The target is a DUF1064 domain-containing protein from Stenotrophomonas. The site is a patch of strands and loops rich in aromatic side chains, and the binder is a 122-residue nanobody, numbered sequentially along its chain. All structures and binding effects here come from computation, not measurement.

Target sequence: MNKTEARYAQYLDALKTAGEVDWWAFESVKLRLAKRAWFTVDFVVRYVDGHIELHEVKGRKGERYWAEEDAKLKVKFAAESFPFWRVKVVWPGAGGVWREELF

Starting nanobody: QVQLQESGGGLVQPGGSLTLSCAASGYDYETLAMGWFRQAPGKENEGVAAIEVANGSITYADSVKGRFTISRDNAKDTVYLRMNSLKPEDTAIYYCASLVRRRDGNTANLYWGQGTQVTVSS

Co-folded model of the target and the binder:
Amino acid sequence: MNKTEARYAQYLDALKTAGEVDWWAFESVKLRLAKRAWFTVDFVVRYVDGHIELHEVKGRKGERYWAEEDAKLKVKFAAESFPFWRVKVVWPGAGGVWREELF
Amino acid sequence: QVQLQESGGGLVQPGGSLTLSCAASGYDYETLAMGWFRQAPGKENEGVAAIEVANGSITYADSVKGRFTISRDNAKDTVYLRMNSLKPEDTAIYYCASLVRRRDGNTANLYWGQGTQVTVSS
Repeated sequence: MNKTEARYAQYLDALKTAGEVDWWAFESVKLRLAKRAWFTVDFVVRYVDGHIELHEVKGRKGERYWAEEDAKLKVKFAAESFPFWRVKVVWPGAGGVWREELF
Repeated sequence: QVQLQESGGGLVQPGGSLTLSCAASGYDYETLAMGWFRQAPGKENEGVAAIEVANGSITYADSVKGRFTISRDNAKDTVYLRMNSLKPEDTAIYYCASLVRRRDGNTANLYWGQGTQVTVSS
């Protein structure tokens, strides 16, 4: 777990205390995109209403997040290939506010 | 460990129907979601249908909407895929997948079945 992921884990714990998140786990799920292509998701999050999301943590780049082009493509493929997953990219924004992009 | 057993595959004519089933078994787990994926030769893995266990939310791939129905028997921890109006394009190995929470509460795993072949051909 890198620094940014550790901060996100603390944020998810705060959401648990606030009664929004029921449960989360780190790096427990590998998604098979193709025969030789795997994507390990940073976080699995279950909200108190029972819905599940997959959250991929990225570092901040200005007002957005930094990602290589093939990494963005993998997130798109994961979102399209796993219809029960809501796949989000999350990154730290200005003022300590977490930003998100739903795929 | 969680084990998944698929069944119900086979050869069927275009326009025909099949029902796949997938039973999950194991120790000390809670099922979060179950779903079906398929892979045709030379193609990428494609999600077909899934259900979130706690809220019953169901999602289908656009390519199967209106033709396929997913359902789940919570008592048996078994998921079904009823496939109607089958087309040659539906020919693939169909895999069951189950996302589970371990009893320790801090880990999740995605388990995959061995696959069952569905062939749609006249």

## Mutant 1

Problem: True or false: p.Gly35Tyr+p.Ala54Thr weakens the starting design's predicted binding.

Solution: False; it barely shifts, and the starting design stays. In CDR1, Tyr35 reaches target Phe84 and Trp85, where glycine made no steady contact. In CDR2, Thr54 adds a hydrogen bond to target Arg46. Losses may offset these gains: binder Leu99 leaves target Trp85, and binder Asn45 gives up backbone hydrogen bonds.

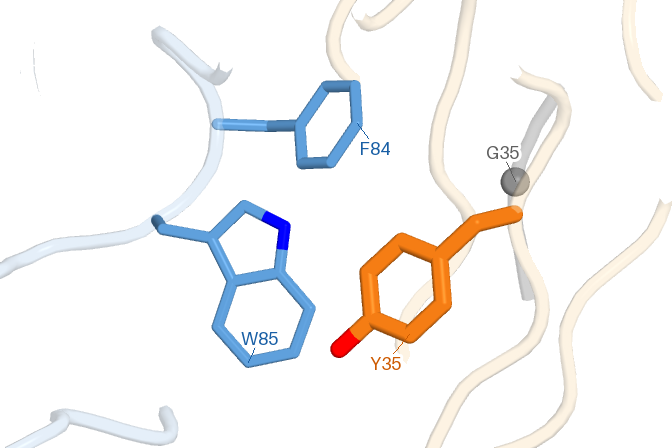
Edit p.Gly35Tyr beside target Phe84 and Trp85, with the old residue gray, the new orange and the target blue. Only one of the repeated predictions is pictured each time, with dashes for its possible hydrogen bonds; the text counts only contacts that most of the models share.

## Mutant 2

Problem: Could you check whether p.Ala108Phe+p.Leu110Phe improves on the starting design?

Solution: It is predicted to be far poorer. These CDR3 positions originally lie against target Trp23 (Ala108) and Val29 and Trp85 (Leu110). The mutant cannot be placed reliably, perhaps because the rings crowd the interface.

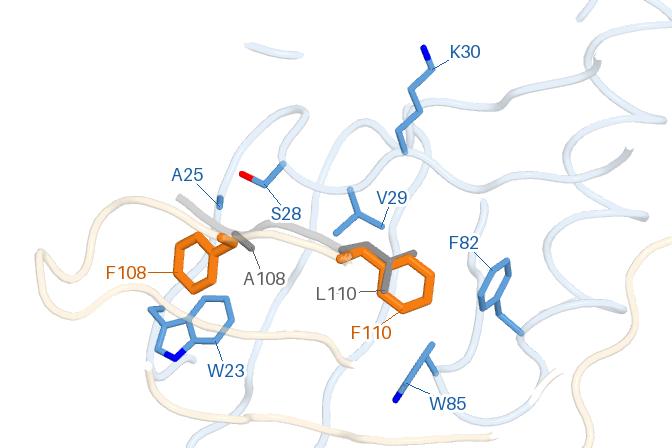
Edits p.Ala108Phe+p.Leu110Phe near target Trp23, Val29 and Trp85.

## Mutant 3

Problem: How should p.Ala33Ser rank against the starting design?

Solution: Above it in predicted binding, making this the best design so far. In CDR1, Ala33 rests on target Phe84, whereas Ser33 sits against target Trp85 and hydrogen-bonds to it. A small hydroxyl plausibly suits tryptophan's ring NH, although contacts also shift elsewhere.

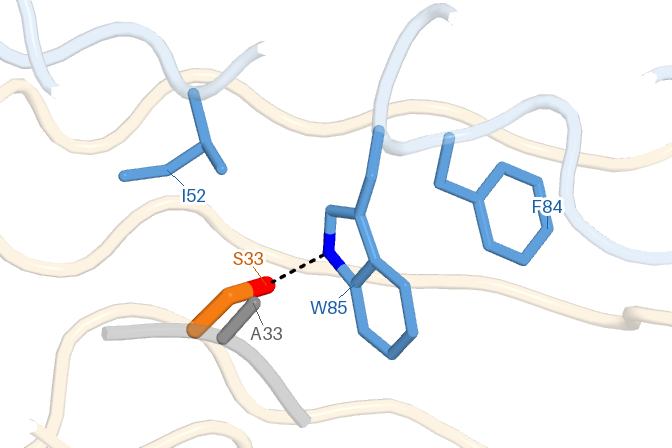
Edit p.Ala33Ser with target Ile52, Phe84 and Trp85.

## Mutant 4

Problem: If the best design so far acquires p.Thr59Ile+p.Leu110Ser, which way does binding move?

Solution: Downward, the prediction says. CDR2 position 59 keeps touching target Phe84. Ser110 trades leucine's packing on target Val29 and Trp85 for a hydrogen bond to the target's Lys30 backbone, possibly a poor exchange.

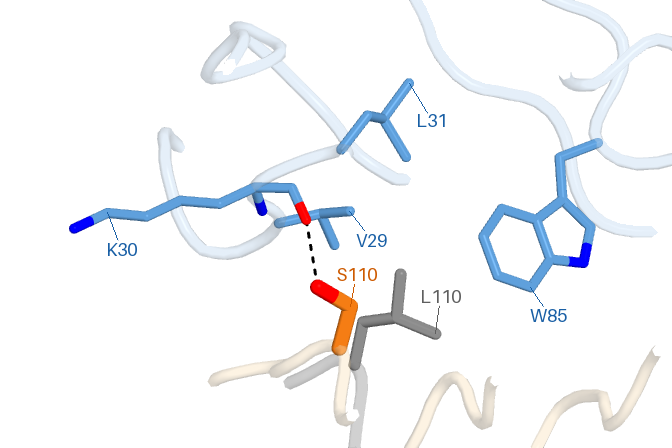
Edit p.Leu110Ser with target Val29, Lys30 and Trp85.

## Mutant 5

Problem: Is p.Ser33Ile+p.Thr107Arg likely to strengthen binding?

Solution: No, it is predicted to weaken it. Ile33 contacts target Ile52 and Trp85 but cannot make serine's hydrogen bond, and binder Leu99 loses Trp85. CDR3 position 107 only grazes the target either way, so suspicion falls on the bulkier isoleucine.

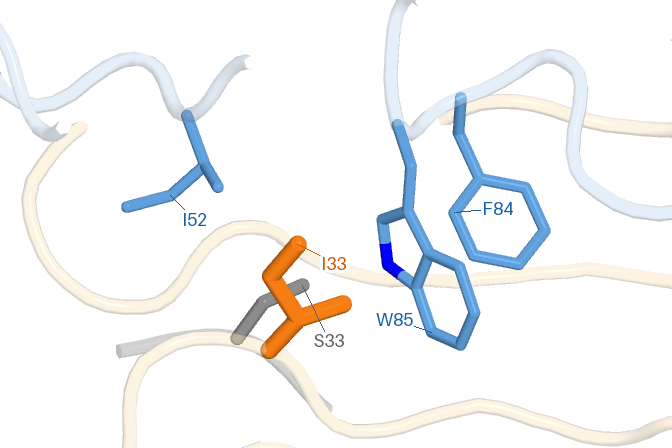
Edit p.Ser33Ile with target Ile52, Phe84 and Trp85.

## Mutant 6

Problem: True or false: p.Thr107Arg+p.Ala108Gly weakens binding.

Solution: False; predicted binding strengthens, and this becomes the best design so far. Gly108 keeps the backbone hydrogen bond to target Ser28 but sheds alanine's contacts with target Trp23 and Val44. Arg107 remains peripheral. Glycine might ease the loop's fit, but no new contact explains the gain.

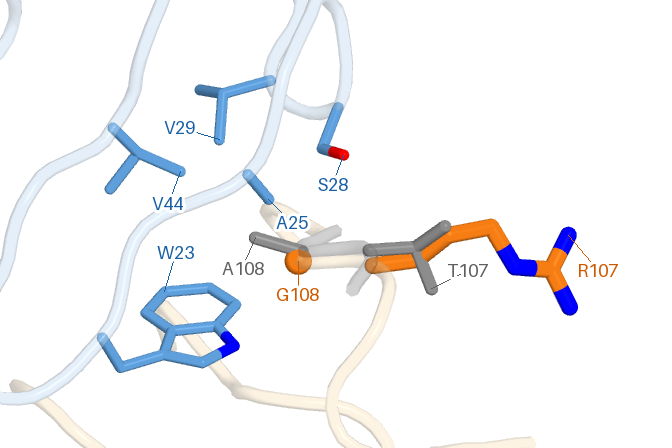
Edits p.Thr107Arg+p.Ala108Gly near target Trp23, Ser28 and Val44.

## Mutant 7

Problem: Would you say p.Arg107Ser beats the best design so far?

Solution: No, it is modelled as a poorer binder. Both side chains merely brush target Trp23, Ala25 and Ser28. This lone edit suggests that arginine contributes, though the contacts do not show how.

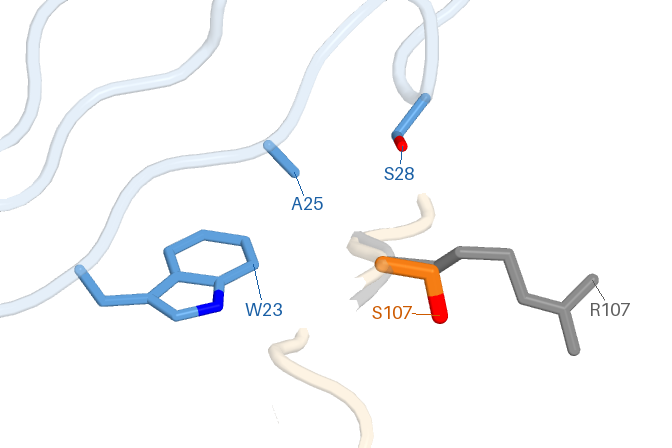
Edit p.Arg107Ser near target Trp23, Ala25 and Ser28.

## Mutant 8

Problem: Where does p.Gly105Glu+p.Leu110Gln rank against the best design so far?

Solution: Far below it in predicted binding. CDR3 position 105 stays at the fringe near target Trp23. Gln110 keeps target Trp85 and swaps Val29 for Leu31, while binder Glu52 loses a salt bridge to target Arg86. An amide may suit this oily patch poorly, or the loop may need its glycine.

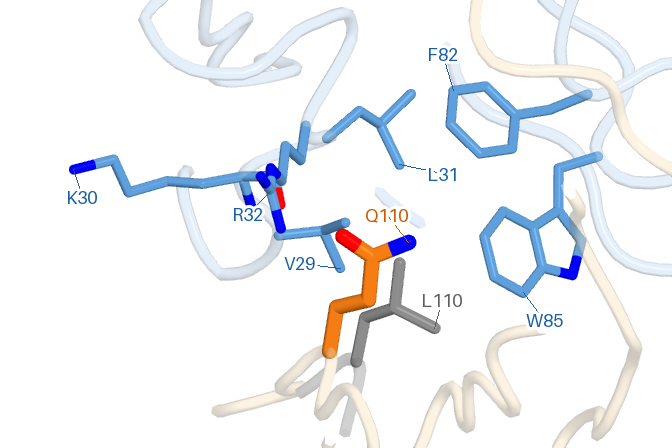
Edit p.Leu110Gln with target Val29, Leu31 and Trp85.

## Mutant 9

Problem: Suppose the best design so far gains p.Asn55Gly+p.Asn106His. What happens to binding?

Solution: It is predicted to fall steeply. In CDR2, Gly55 loses asparagine's hydrogen bond to the target's Asp49 backbone and its contact with target Gly50. Binder Glu52 also loses its bond to the target's Ile52 backbone. CDR3 position 106 hardly meets the target, so a loosened CDR2 seems the likelier cause.

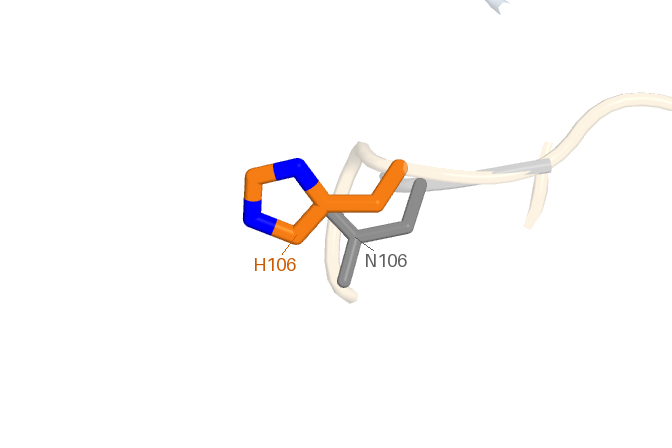
Edit p.Asn106His, with no target residue close enough to draw.

## Mutant 10

Problem: Should p.Leu32Lys+p.Gly105Val be expected to strengthen binding?

Solution: No, predicted binding is far weaker, with no dependable pose. CDR1's Leu32 nestles against target Trp23, Arg46 and Ile52, so lysine would bring positive charge beside an arginine. Val105 could also constrain CDR3.

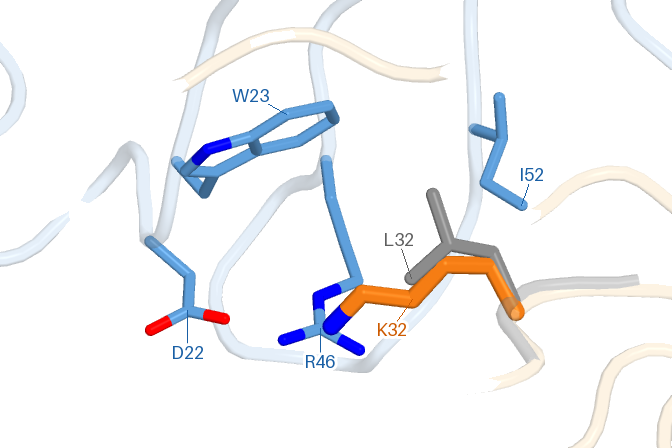
Edit p.Leu32Lys, overlaid on the earlier pose, with target Trp23, Arg46 and Ile52.

## Mutant 11

Problem: True or false: p.Leu99Pro+p.Leu110Phe weakens binding.

Solution: True, and the predicted loss is large. Both CDR3 leucines cover target Val29 and Trp85, and the mutant finds no convincing placement. Proline restricts the backbone and phenylalanine adds bulk; either could spoil the fit.

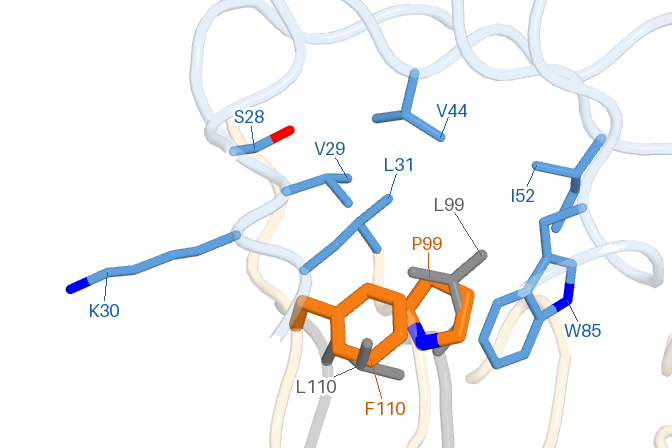
Edits p.Leu99Pro+p.Leu110Phe with target Val29, Ile52 and Trp85.

## Mutant 12

Problem: Can you tell whether p.Arg102His+p.Asn109Ser outdoes the best design so far?

Solution: Yes, it is predicted to bind better and takes over that role. In CDR3, position 102 has no steady target contact before or after, and 109 only skims target Ser28 and Val29. The contacts leave the gain unexplained.

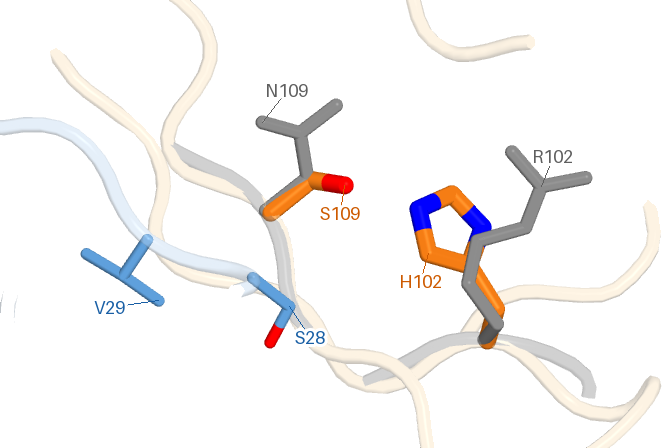
Edits p.Arg102His+p.Asn109Ser with target Ser28 and Val29.

## Mutant 13

Problem: How does p.Leu99Pro+p.Arg107Asn rank against the best design so far?

Solution: Far lower in predicted binding. Pro99 retains target Trp85 but loses Val29 and Ile52, and binder Arg101's salt bridge to target Asp22 disappears. Asn107 stays peripheral, yet mutant 7 suggests that removing this arginine may hurt too.

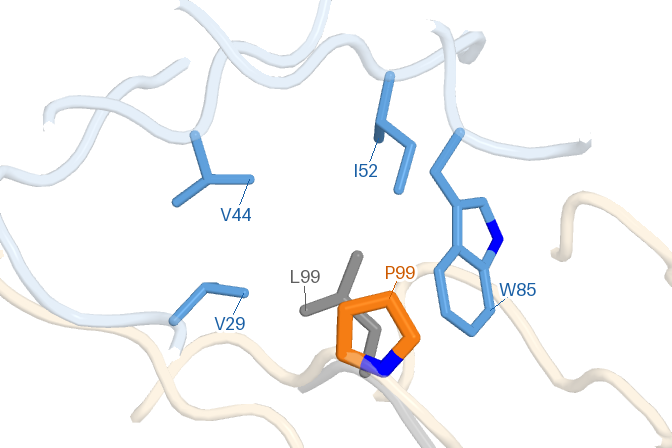
Edit p.Leu99Pro with target Val29, Ile52 and Trp85.

## Mutant 14

Problem: With p.Leu99Asn added to the best design so far, which way does binding go?

Solution: Sharply downward in the prediction, leaving no trustworthy pose. Asparagine is near leucine in size but polar, so this single edit suggests that target Val29, Ile52 and Trp85 need a hydrophobic partner.

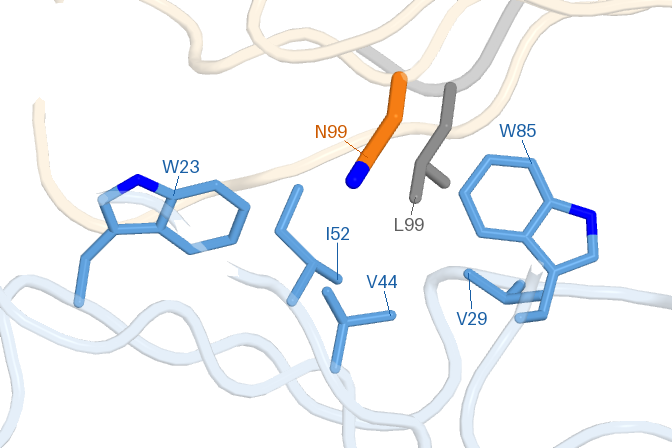
Edit p.Leu99Asn with target Val29, Ile52 and Trp85.

## Mutant 15

Problem: Is p.Thr59Tyr+p.Leu110Glu likely to tighten binding?

Solution: No, it is predicted to weaken it greatly. Tyr59 keeps target Phe84 and adds Pro83. Glu110 leaves target Trp85 for a hydrogen bond to the target's Lys30 backbone, and binder framework residue Phe37 also loses Trp85. As in mutant 4, uncovering that ring may be costly.

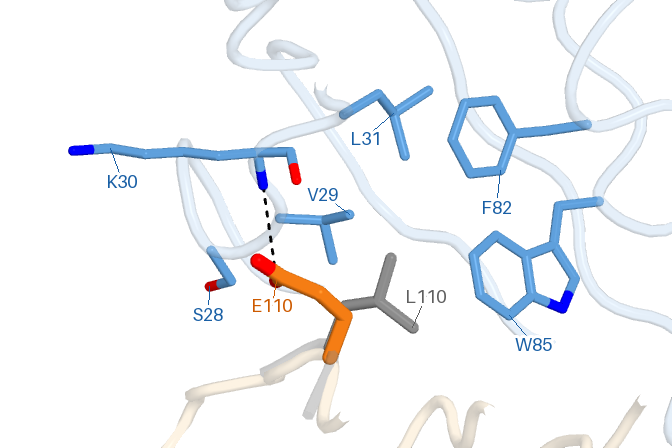
Edit p.Leu110Glu with target Lys30 and Trp85.

## Mutant 16

Problem: True or false: p.Leu32Asp+p.Arg101Ile weakens binding.

Solution: True, by a wide predicted margin. Asp32 gives up leucine's packing for a salt bridge to target Arg46, while binder Glu30 loses its own. In CDR3, Ile101 lies against target Trp23, Val44 and Arg46, and binder Arg103 takes over the bridge to target Asp22. Rearranged charge pairs apparently fail to compensate.

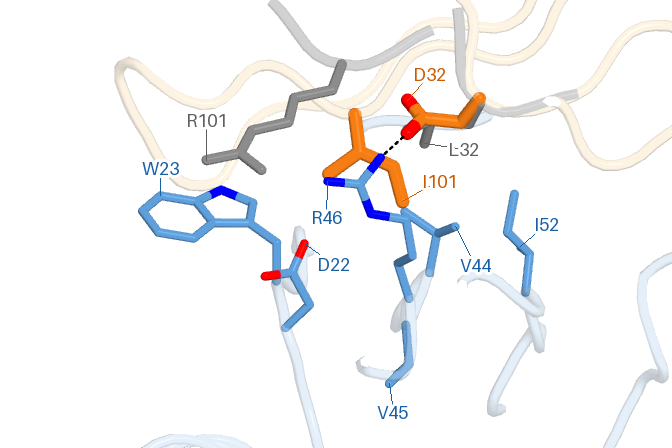
Edits p.Leu32Asp+p.Arg101Ile with target Asp22, Trp23, Arg46 and Ile52.

## Mutant 17

Problem: Would you judge p.Ser33Gly+p.Leu99His better than the best design so far?

Solution: No, it is modelled as far poorer, with an uncertain pose. Gly33 lacks the hydroxyl that bonds to target Trp85, and His99 would put a polar ring against target Val29, Ile52 and Trp85. Either could be responsible.

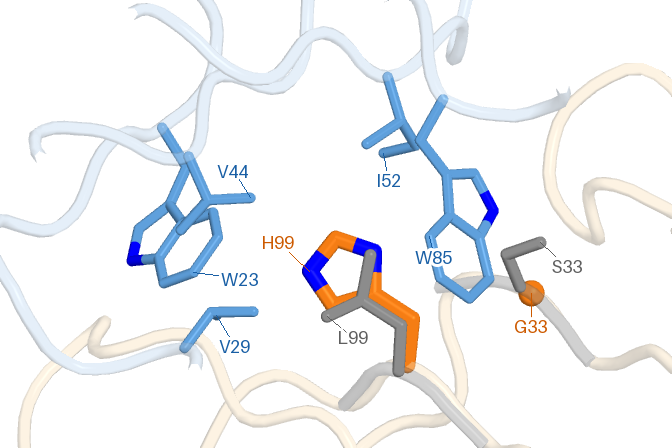
Edits p.Ser33Gly+p.Leu99His, overlaid on the earlier pose, with target Val29, Ile52 and Trp85.

## The resulting design

Mutant 12 is the overall best, carrying p.Ala33Ser+p.Arg102His+p.Thr107Arg+p.Ala108Gly+p.Asn109Ser. It is predicted to bind far better than the start, with moderate confidence in its interface.

Final sequence: QVQLQESGGGLVQPGGSLTLSCAASGYDYETLSMGWFRQAPGKENEGVAAIEVANGSITYADSVKGRFTISRDNAKDTVYLRMNSLKPEDTAIYYCASLVRHRDGNRGSLYWGQGTQVTVSS

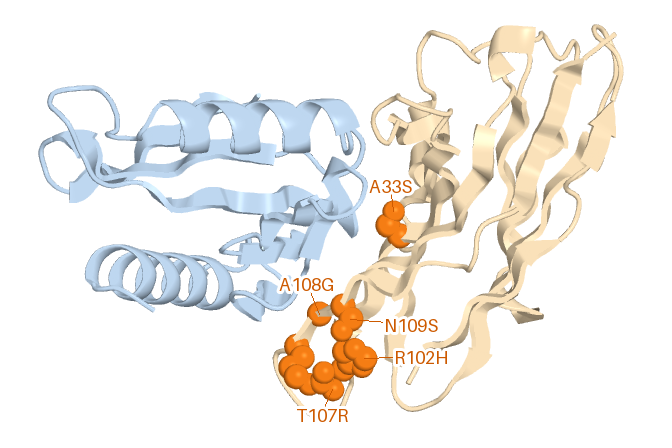
The final complex, with the target pale blue, the binder pale orange and changed side chains as orange spheres.

## What this target wants

The predictions favor hydrophobic cover around target Trp85, supplied by binder Leu99, Leu110 and Phe37, with a small hydrogen-bonding Ser33 alongside. Binder Leu32 covers target Trp23 and Ile52, while binder Phe37 and Trp112 meet target Phe82. Around this core, binder Glu30 and Arg101 pair with target Arg46 and Asp22, and binder Glu52, Asn55 and Gly108 hydrogen-bond to the target. Arginine is favored over serine at binder position 107 despite its slight contact.

The predictions argue against polar residues or proline at binder position 99, charge at 32, and polar or bulkier residues at 110. Among those leucines only Leu99 is changed alone, so it gives the firmest warning. Above all, they discourage trading hydrophobic packing for a new hydrogen bond or salt bridge.